# Designing a minibinder against a DUF4625 domain-containing protein from Hymenobacteraceae

Target sequence: MKLKYSSKLFLSLVGAAFLLMSCEKEDAMVVDRVISPVLVTVAGSAFTAAEPVNVTATIYELDKSGLLDHTVGIDSIPLSNLAIKVKLNATTLADLTTDQKGKVIITKTWSELGLAAPKAGNTVNIEFSGSHKGQAFTKPARVQVK

Starting binder sequence: QSAYRRWLRFMRRYLRRLRQLEQAQQQFQQLQQQQQQQGQGEQAQQQLQQLRRRIRQYQEEINDLEKEYIKDQKELAAAQ

This is the structural model for those sequences.
């Protein structure tokens, strides 16, 4: 009963979505689709129990206007002076502002990240979030005790 | 040349992921509308969460492709 109900519902929705997509979404895909307002890259994924966690996020706006011209491609533009919130679960760890190269840096001890006795293999997930041109974005970052 | 081949490889992967993402977003929207009309079922909520997770995975893969291609562009420009 459960699998039968879920399978019928899923198949019905896929069929309807296909019809709608073929009429309108193709034009949006070809011309203007930007999925995230920014590209966020994260450096710093593993640290020993004895050293603080130091994570750098770099935020770019991507200019894809020349994407269909292989001589132009994608231009990455660092977003300076952008407000970034760093969270651990529901707790705000920091409110930062990107520098001229689009970077924010957060440094915290393992204890400040909720690990009073960090052991190799432990992980913590933090989250970088912000808004650009009225669109919110979020980038998770996992740090691991090595 | 080399720039064209790297661009072509990127574009094939990028367009494939964009189509997959759009299909998943359309499935999410359709299921969300159906749930609002018929009320919330436990299985429908689980399917919405699975679709949201898949959408996030596609977005991350697209970002990785963009990052890789931007790195390739910079490396080729520096070699010239």
């Amino acid at each position: 009963m459960k699998l039968k109900y879920s399978s019928k519902l899923f198949l019905s929705l896929v069929g309807a979505a296909f019809l709608l997509m073929s009429c309108e979404k193709e034009d949006a895909m070809v011309v203007d689709r930007v999925i995230s307002p920014v590209l966020v890259t994260v450096a710093g994924s593993a640290f020993t129990a004895a050293e603080p966690v130091n994570v750098t996020a770099t935020i770019y706006e991507l200019d894809k206007s020349g994407l269909l011209d292989h001589t132009v491609g994608i231009d990455s533009i660092p977003l300076s002076n952008l407000a970034i919130k760093v969270k651990l679960n529901a707790t705000t760890l920091a409110d930062l502002t990107t520098d001229q190269k689009g970077k924010v840096i957060i440094t915290k001890t393992w204890s400040e990240l909720g690990l009073a006795a960090p052991k190799a293999g432990n992980t913590v997930n933090i989250e970088f979030s912000g808004s650009h041109k009225g669109q919110a974005f979020t980038k998770p970052a996992r740090v691991q005790v090595k | 040349q080399s720039a064209y081949r790297r661009w072509l490889r990127f574009m094939r992967r990028y367009l494939r992921r964009l189509r997959q993402l759009e299909q998943a977003q359309q499935q999410f929207q359709q299921l969300q509308q159906q749930q609002q009309q018929q009320g919330q079922g436990e299985q429908a909520q689980q399917q919405l969460q699975q679709l949201r997770r898949r959408i996030r995975q596609y977005q991350e893969e697209i970002n990785d492709l963009e990052k890789e291609y931007i790195k390739d562009q910079k490396e080729l420009a520096a070699a010239q």

Every structure and binding effect described here is a computational prediction, not a measurement.

1. Consider Q25L+N63Q. Does it raise, lower, or preserve predicted binding? It raises it, and the pair enters the running best. On the binder's first helix, Gln25 had no steady contact, whereas Leu25 grazes target Val30. On the second, Asn63 rested against target Leu39, while the longer Gln63 hydrogen-bonds to the backbone of target Val38. That bond may help, but the binder also moves, its Leu18 leaving target Ile35, so credit is uncertain.

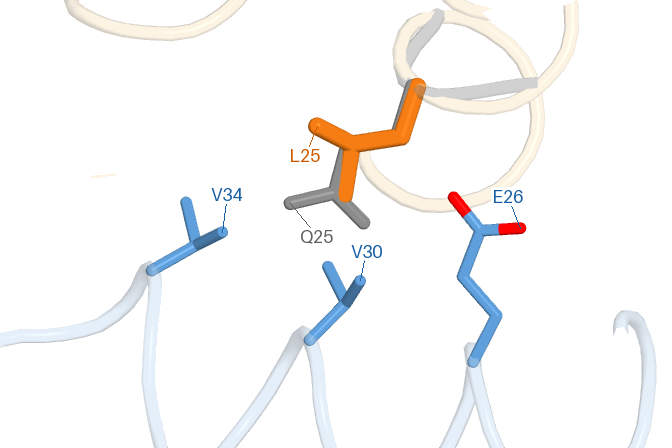
Q25L near target Glu26, Val30 and Val34, with the old binder laid onto the new pose, the old side chain gray, the new one orange and target residues blue. Each close-up shows one of several predicted models, with close polar atoms joined by dashes; a bond that most other predictions lack is treated as absent in the text.

2. Is predicted binding better after W7Y+F10S? No, it is far worse, and both are dropped. On the first helix, Trp7 hydrogen-bonded to the backbone of target Leu67 and lay against Leu68 and His70 in the same loop. Tyr7 engages only His70 as the pose shifts. Ser10 loses Phe10's contacts with target Leu67 and Ile74, so the pair probably leaves this loop's nonpolar surface poorly covered.

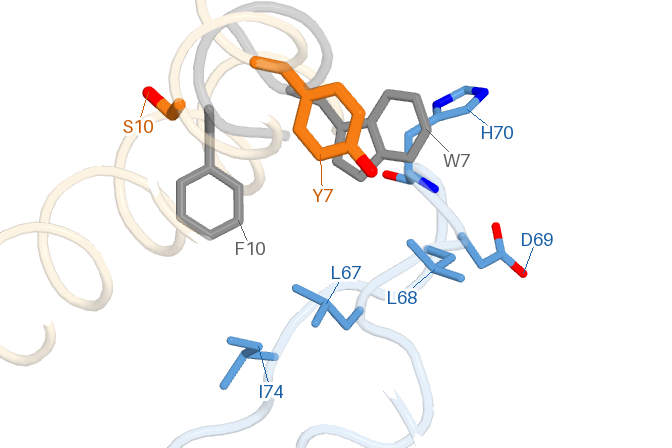
W7Y+F10S beside target Leu67, Leu68, His70 and Ile74.

3. Does modelled binding survive W7L+I62M intact? No, it weakens sharply, and neither is kept. Binder Ile62, on the second helix, sat against target Ile35, but the variant has no reliable placement from which to read new contacts. Leucine lacks both Trp7's broad ring and its hydrogen-bond donor, a plausible cause, though Met62 may contribute.

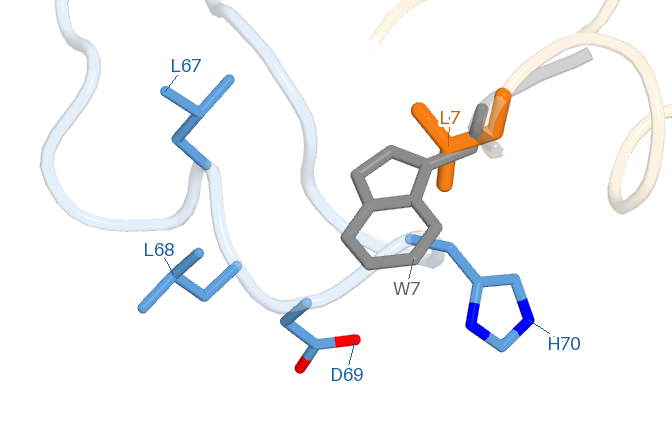
W7L laid onto the earlier pose, near target Leu67, Leu68 and His70.

4. How does M11K+I70L compare with the running best? It is predicted to underperform badly and is discarded. Binder Met11 touched target Leu67, and binder Ile70, on the second helix, nestled against target Leu62, Ile74 and Ser76. The variant's position is too uncertain to interpret. A charge beside a leucine could be costly, as could altered branching at position 70.

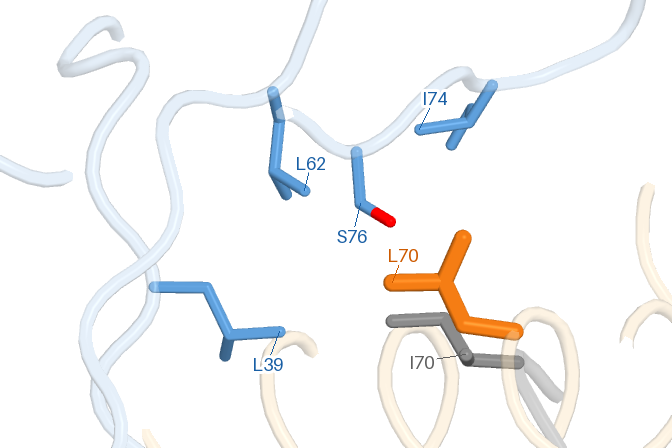
I70L among target Leu39, Leu62, Ile74 and Ser76.

5. Is F10M+Q73W a good or bad idea for binding? Neither: predicted binding holds steady, and the running best stays. Met10 loses Phe10's contacts. On the second helix, Gln73 hydrogen-bonded to the backbone of target Val72 and Ile74, whereas Trp73 bonds to that of His70 and leans on Val72 and Gly73. In the shifted pose, the new ring may offset the lost one.

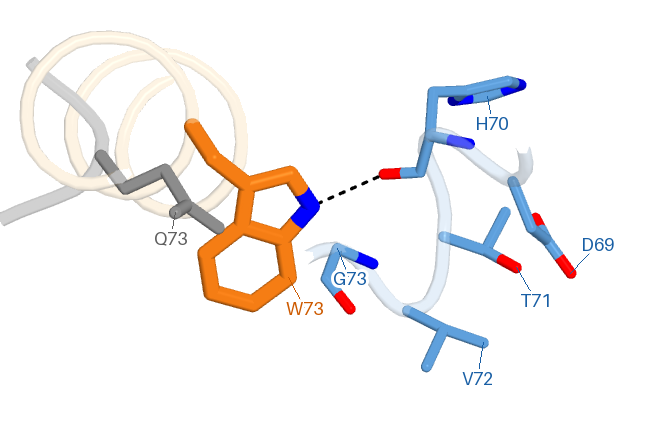
Q73W near target His70, Val72 and Gly73, with the old binder laid onto the new pose.

6. Consider W7A+Y69H. Does predicted binding rise, fall, or hold? It falls steeply, and the pair is rejected. Alanine removes Trp7's ring, while histidine is smaller and more polar than the second helix's Tyr69, which covered target Gly73 and Ile74. No dependable pose emerges, perhaps because both helices lose their grip on the same loop.

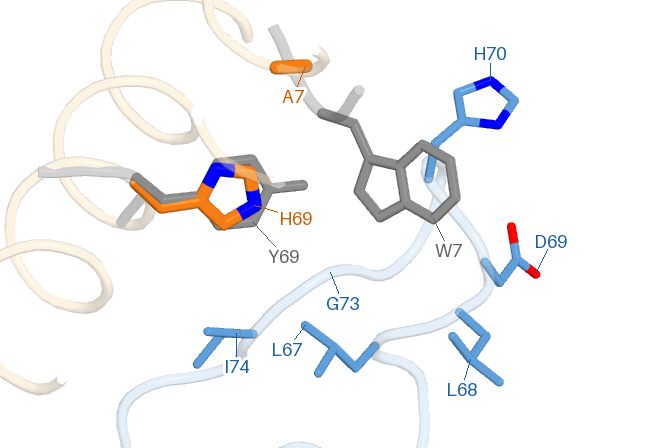
W7A+Y69H laid onto the earlier pose, beside target Leu67, His70, Gly73 and Ile74.

7. Is binding expected to be better after Y4R+Y69L? No, it is much worse, so neither stays. On the first helix, Tyr4 lay against target His70, which Arg4 only brushes. Leu69 keeps target Ile74 but loses Gly73, whose exposed backbone may suit a flat ring better. The binder moves, and its Trp7 and Gln73 lose their bonds to target Leu67 and Val72, respectively.

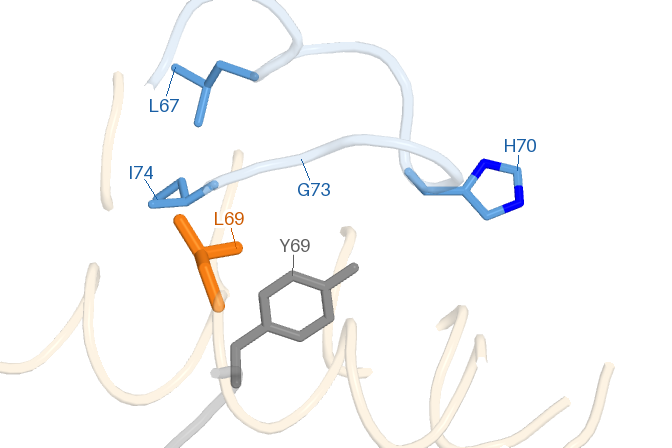
Y69L near target Leu67, His70, Gly73 and Ile74.

8. Does predicted binding survive R6I+I70V intact? Yes, and it improves greatly, so both join the running best. Binder position 6 has no steady target contact before or after. Val70 keeps target Ile74 and trades Leu62 and Ser76 for Leu39, while binder Lys74 now meets target Tyr60 and hydrogen-bonds to Ser76. The smaller valine may let the helix settle against the target's strands, although an indirect effect of Ile6 remains possible.

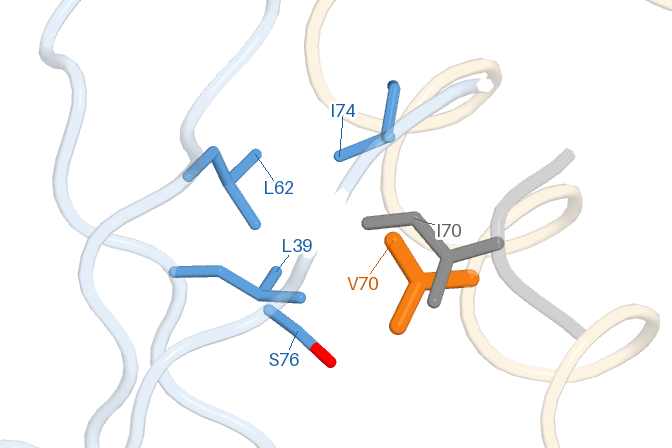
I70V among target Leu39, Leu62, Ile74 and Ser76.

9. How does Y4I+F28Y compare with the running best? It is predicted to match it and is not adopted. Ile4 preserves the contact with target His70, suggesting that a ring is optional here. On the first helix, Tyr28 loses Phe28's contacts with target Met29 and Val31. The pose shifts, and binder Gln59 and Gln63 gain contacts with target Ile35 and Lys139, respectively, which may compensate.

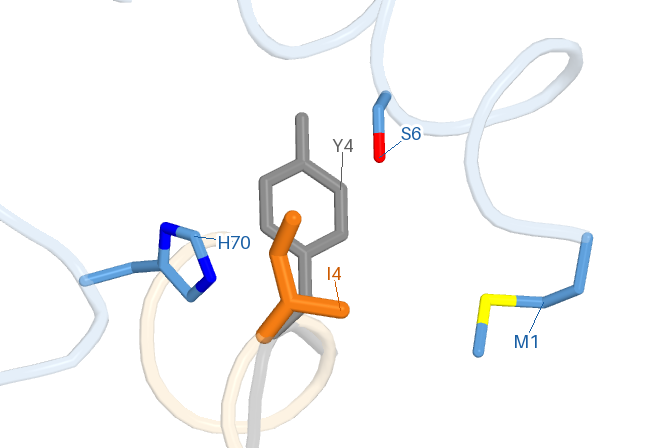
Y4I near target Met1, Ser6 and His70, with the old binder laid onto the new pose.

10. Is Q49R+Q59K a good or bad idea? Neither, as modelled binding barely changes, and the running best stands. On the second helix, Arg49 touches target Met29 as Gln49 did. Lys59 retains Gln59's bond to the backbone of target Asp32, adding a salt bridge to that residue, a backbone bond to Val34 and contact with Ile35. These extra contacts do not explain the tie.

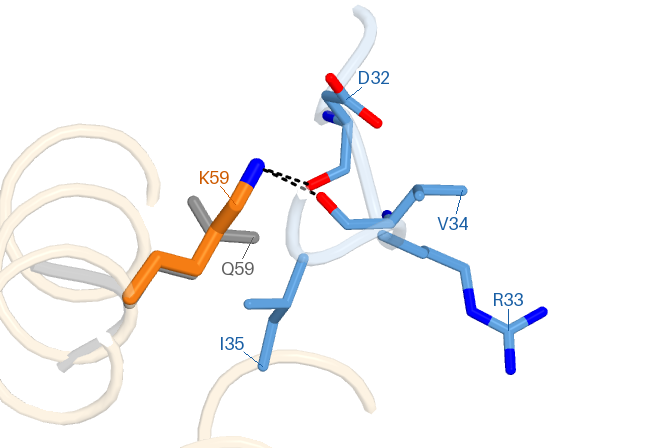
Q59K beside target Asp32, Val34 and Ile35.

11. Consider Q40N+E66Q. Does it raise, lower, or preserve predicted binding? It preserves it and is not carried forward. Position 40, in the binder's connecting loop, makes no lasting target contact either way. On the second helix, Gln66 keeps Glu66's contacts with target Leu62 and Ile74 despite a shift in pose, and a hydrogen bond replaces the salt bridge to Lys64. The charge therefore seems dispensable.

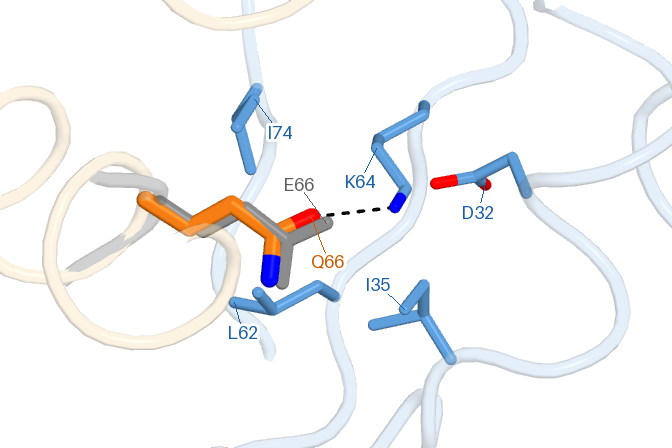
E66Q near target Leu62, Lys64 and Ile74, with the old binder laid onto the new pose.

12. Is predicted binding better after A3S+F10A? No, it is far worse, and both are set aside. Near the start of the first helix, Ala3 only skimmed target His70, while Phe10 covered target Ile74. The variant cannot be placed with confidence. Losing the large nonpolar side chain is the likelier cause, though it is not isolated.

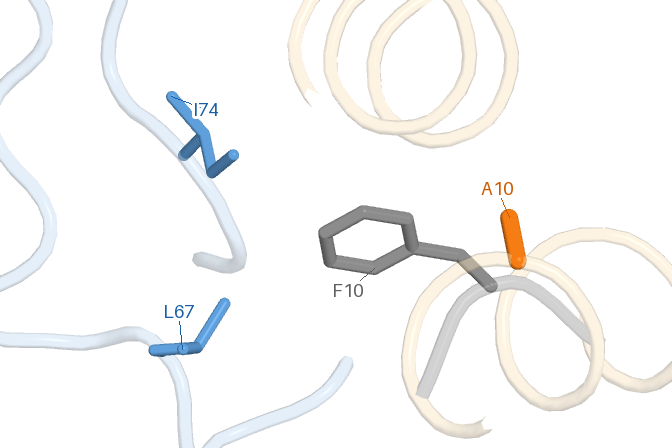
F10A laid onto the earlier pose, near target Leu67 and Ile74.

13. Does modelled binding survive L21I+L25F intact? Yes, but with no gain, so the running best stays. On the first helix, Leu21 rested on target Ile35, whereas Ile21 only grazes Ile35 and Arg33. The larger Phe25 firms up Leu25's faint contacts with target Val31 and Arg33, and binder Glu22 gains a salt bridge to Arg33. Gains and losses may cancel.

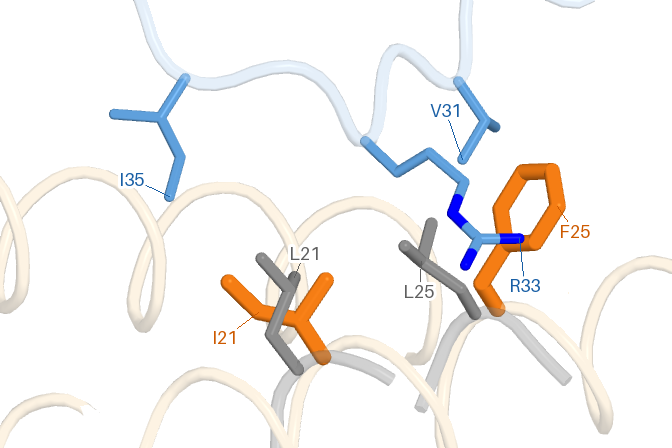
L21I+L25F beside target Val31, Arg33 and Ile35.

14. How does A3G+F10M compare with the running best? It is predicted to underperform and is dropped. Gly3 loses Ala3's light touch on target His70, and Met10 gives up target Ile74, merely brushing Leu67. Methionine was tolerated alongside Trp73 in step 5. Here that possible compensation is absent, and glycine may also loosen the helix.

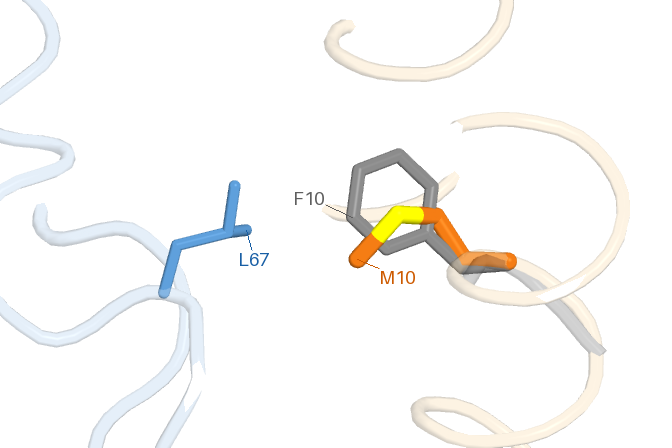
F10M near target Leu67, with the old binder laid onto the new pose.

15. Is A3V+W7F a good or bad idea? A bad one: predicted binding drops sharply, and neither is retained. Val3 makes fuller contact with target His70 than Ala3 did. Phe7 still lies against target Leu68 and His70 but cannot donate Trp7's hydrogen bond to the backbone of Leu67. That bond may matter, though step 5 lost it without a net penalty, and valine's weak helix preference could contribute.

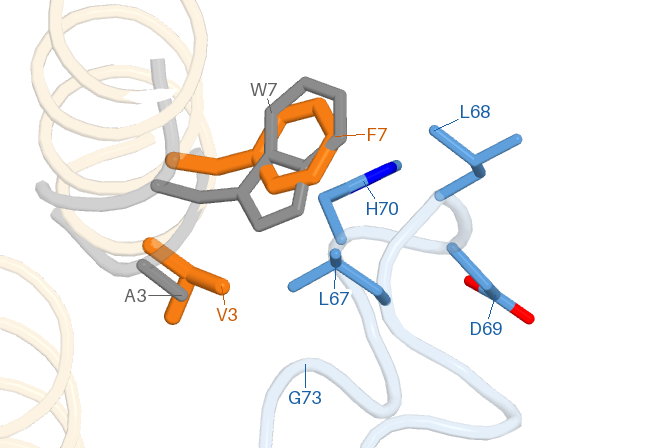
A3V+W7F beside target Leu67, Leu68, Asp69 and His70.

16. Consider Y4V+R52E. Does predicted binding rise, fall, or hold? It holds, leaving the running best unchanged. Val4 keeps the contact with target His70. On the second helix, Glu52 loses Arg52's contact with target Val31, while the pose shifts and binder Gln59 reaches target Ile35. Tolerance of a charge reversal suggests that position 52 contributes little.

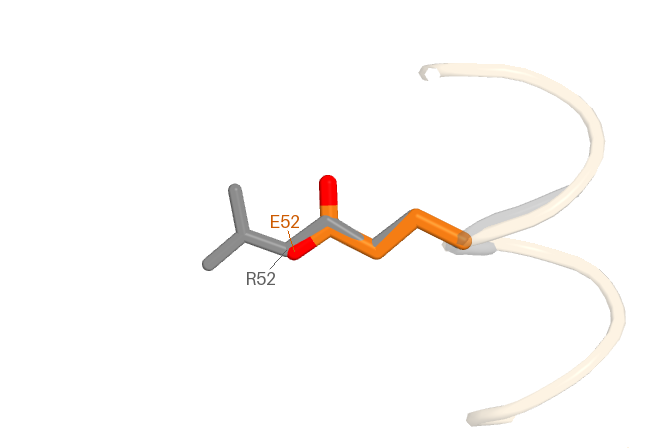
R52E, with the old binder laid onto the new pose and no target residue close enough to draw.

17. Is binding expected to be better after Y4Q+V70M? No, it is far worse, and the pair is discarded. Gln4 still touches target His70. Met70 keeps target Ile74 but swaps Leu39 for Leu62. As the binder shifts, its Lys74 loses target Tyr60 and Ser76, and its Gln73 loses the backbone bond to target Ile74. The longer methionine may push the helix out of position, though Gln4's share is unknown.

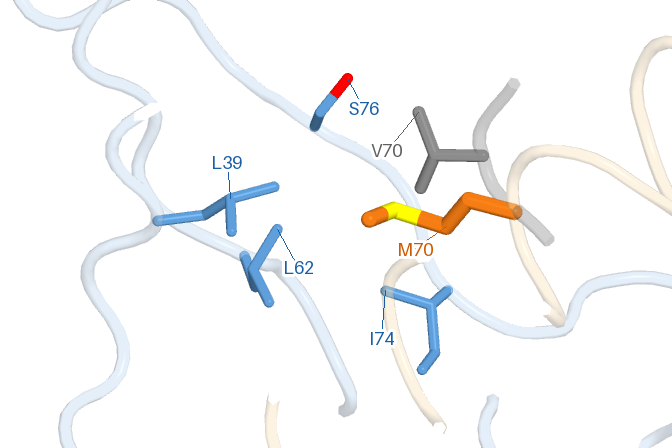
V70M among target Leu39, Leu62, Ile74 and Ser76.

The best design overall comes from step 8 and carries R6I+Q25L+N63Q+I70V. It is predicted to bind far better than the starting design, with a confidently modelled interface.

Final binder sequence: QSAYRIWLRFMRRYLRRLRQLEQALQQFQQLQQQQQQQGQGEQAQQQLQQLRRRIRQYQEEIQDLEKEYVKDQKELAAAQ

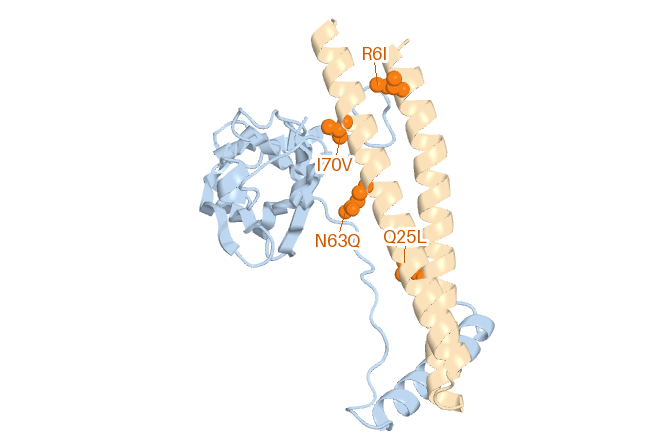
The final complex, with the target pale blue, the binder pale orange and the side chains that differ from the start as orange spheres.

The predictions favor a binder that grips the target's Leu67 to Ile74 loop with both helices, although paired substitutions make each positional preference an inference. On the first helix, they favor tryptophan at 7 for its ring and backbone hydrogen bond, phenylalanine at 10 against target Ile74, and Met11 and Tyr14 against target Leu67. On the second, they favor Tyr69 over target Gly73 and Ile74, and a compact, beta-branched residue at 70, preferably valine, with Lys74 reaching target Tyr60 and Ser76.

There is more predicted latitude elsewhere. Binder position 4 accepts tyrosine, isoleucine or valine against target His70, position 66 accepts glutamate or glutamine opposite target Lys64, and position 73 can reach the loop's backbone with glutamine or tryptophan. Extra contacts along target Met29 to Ile35 bring no clear gain in steps 10 and 13. The predictions argue against replacing binder Trp7 or Tyr69, shrinking Phe10, placing a charge at 11, or putting leucine or methionine at 70.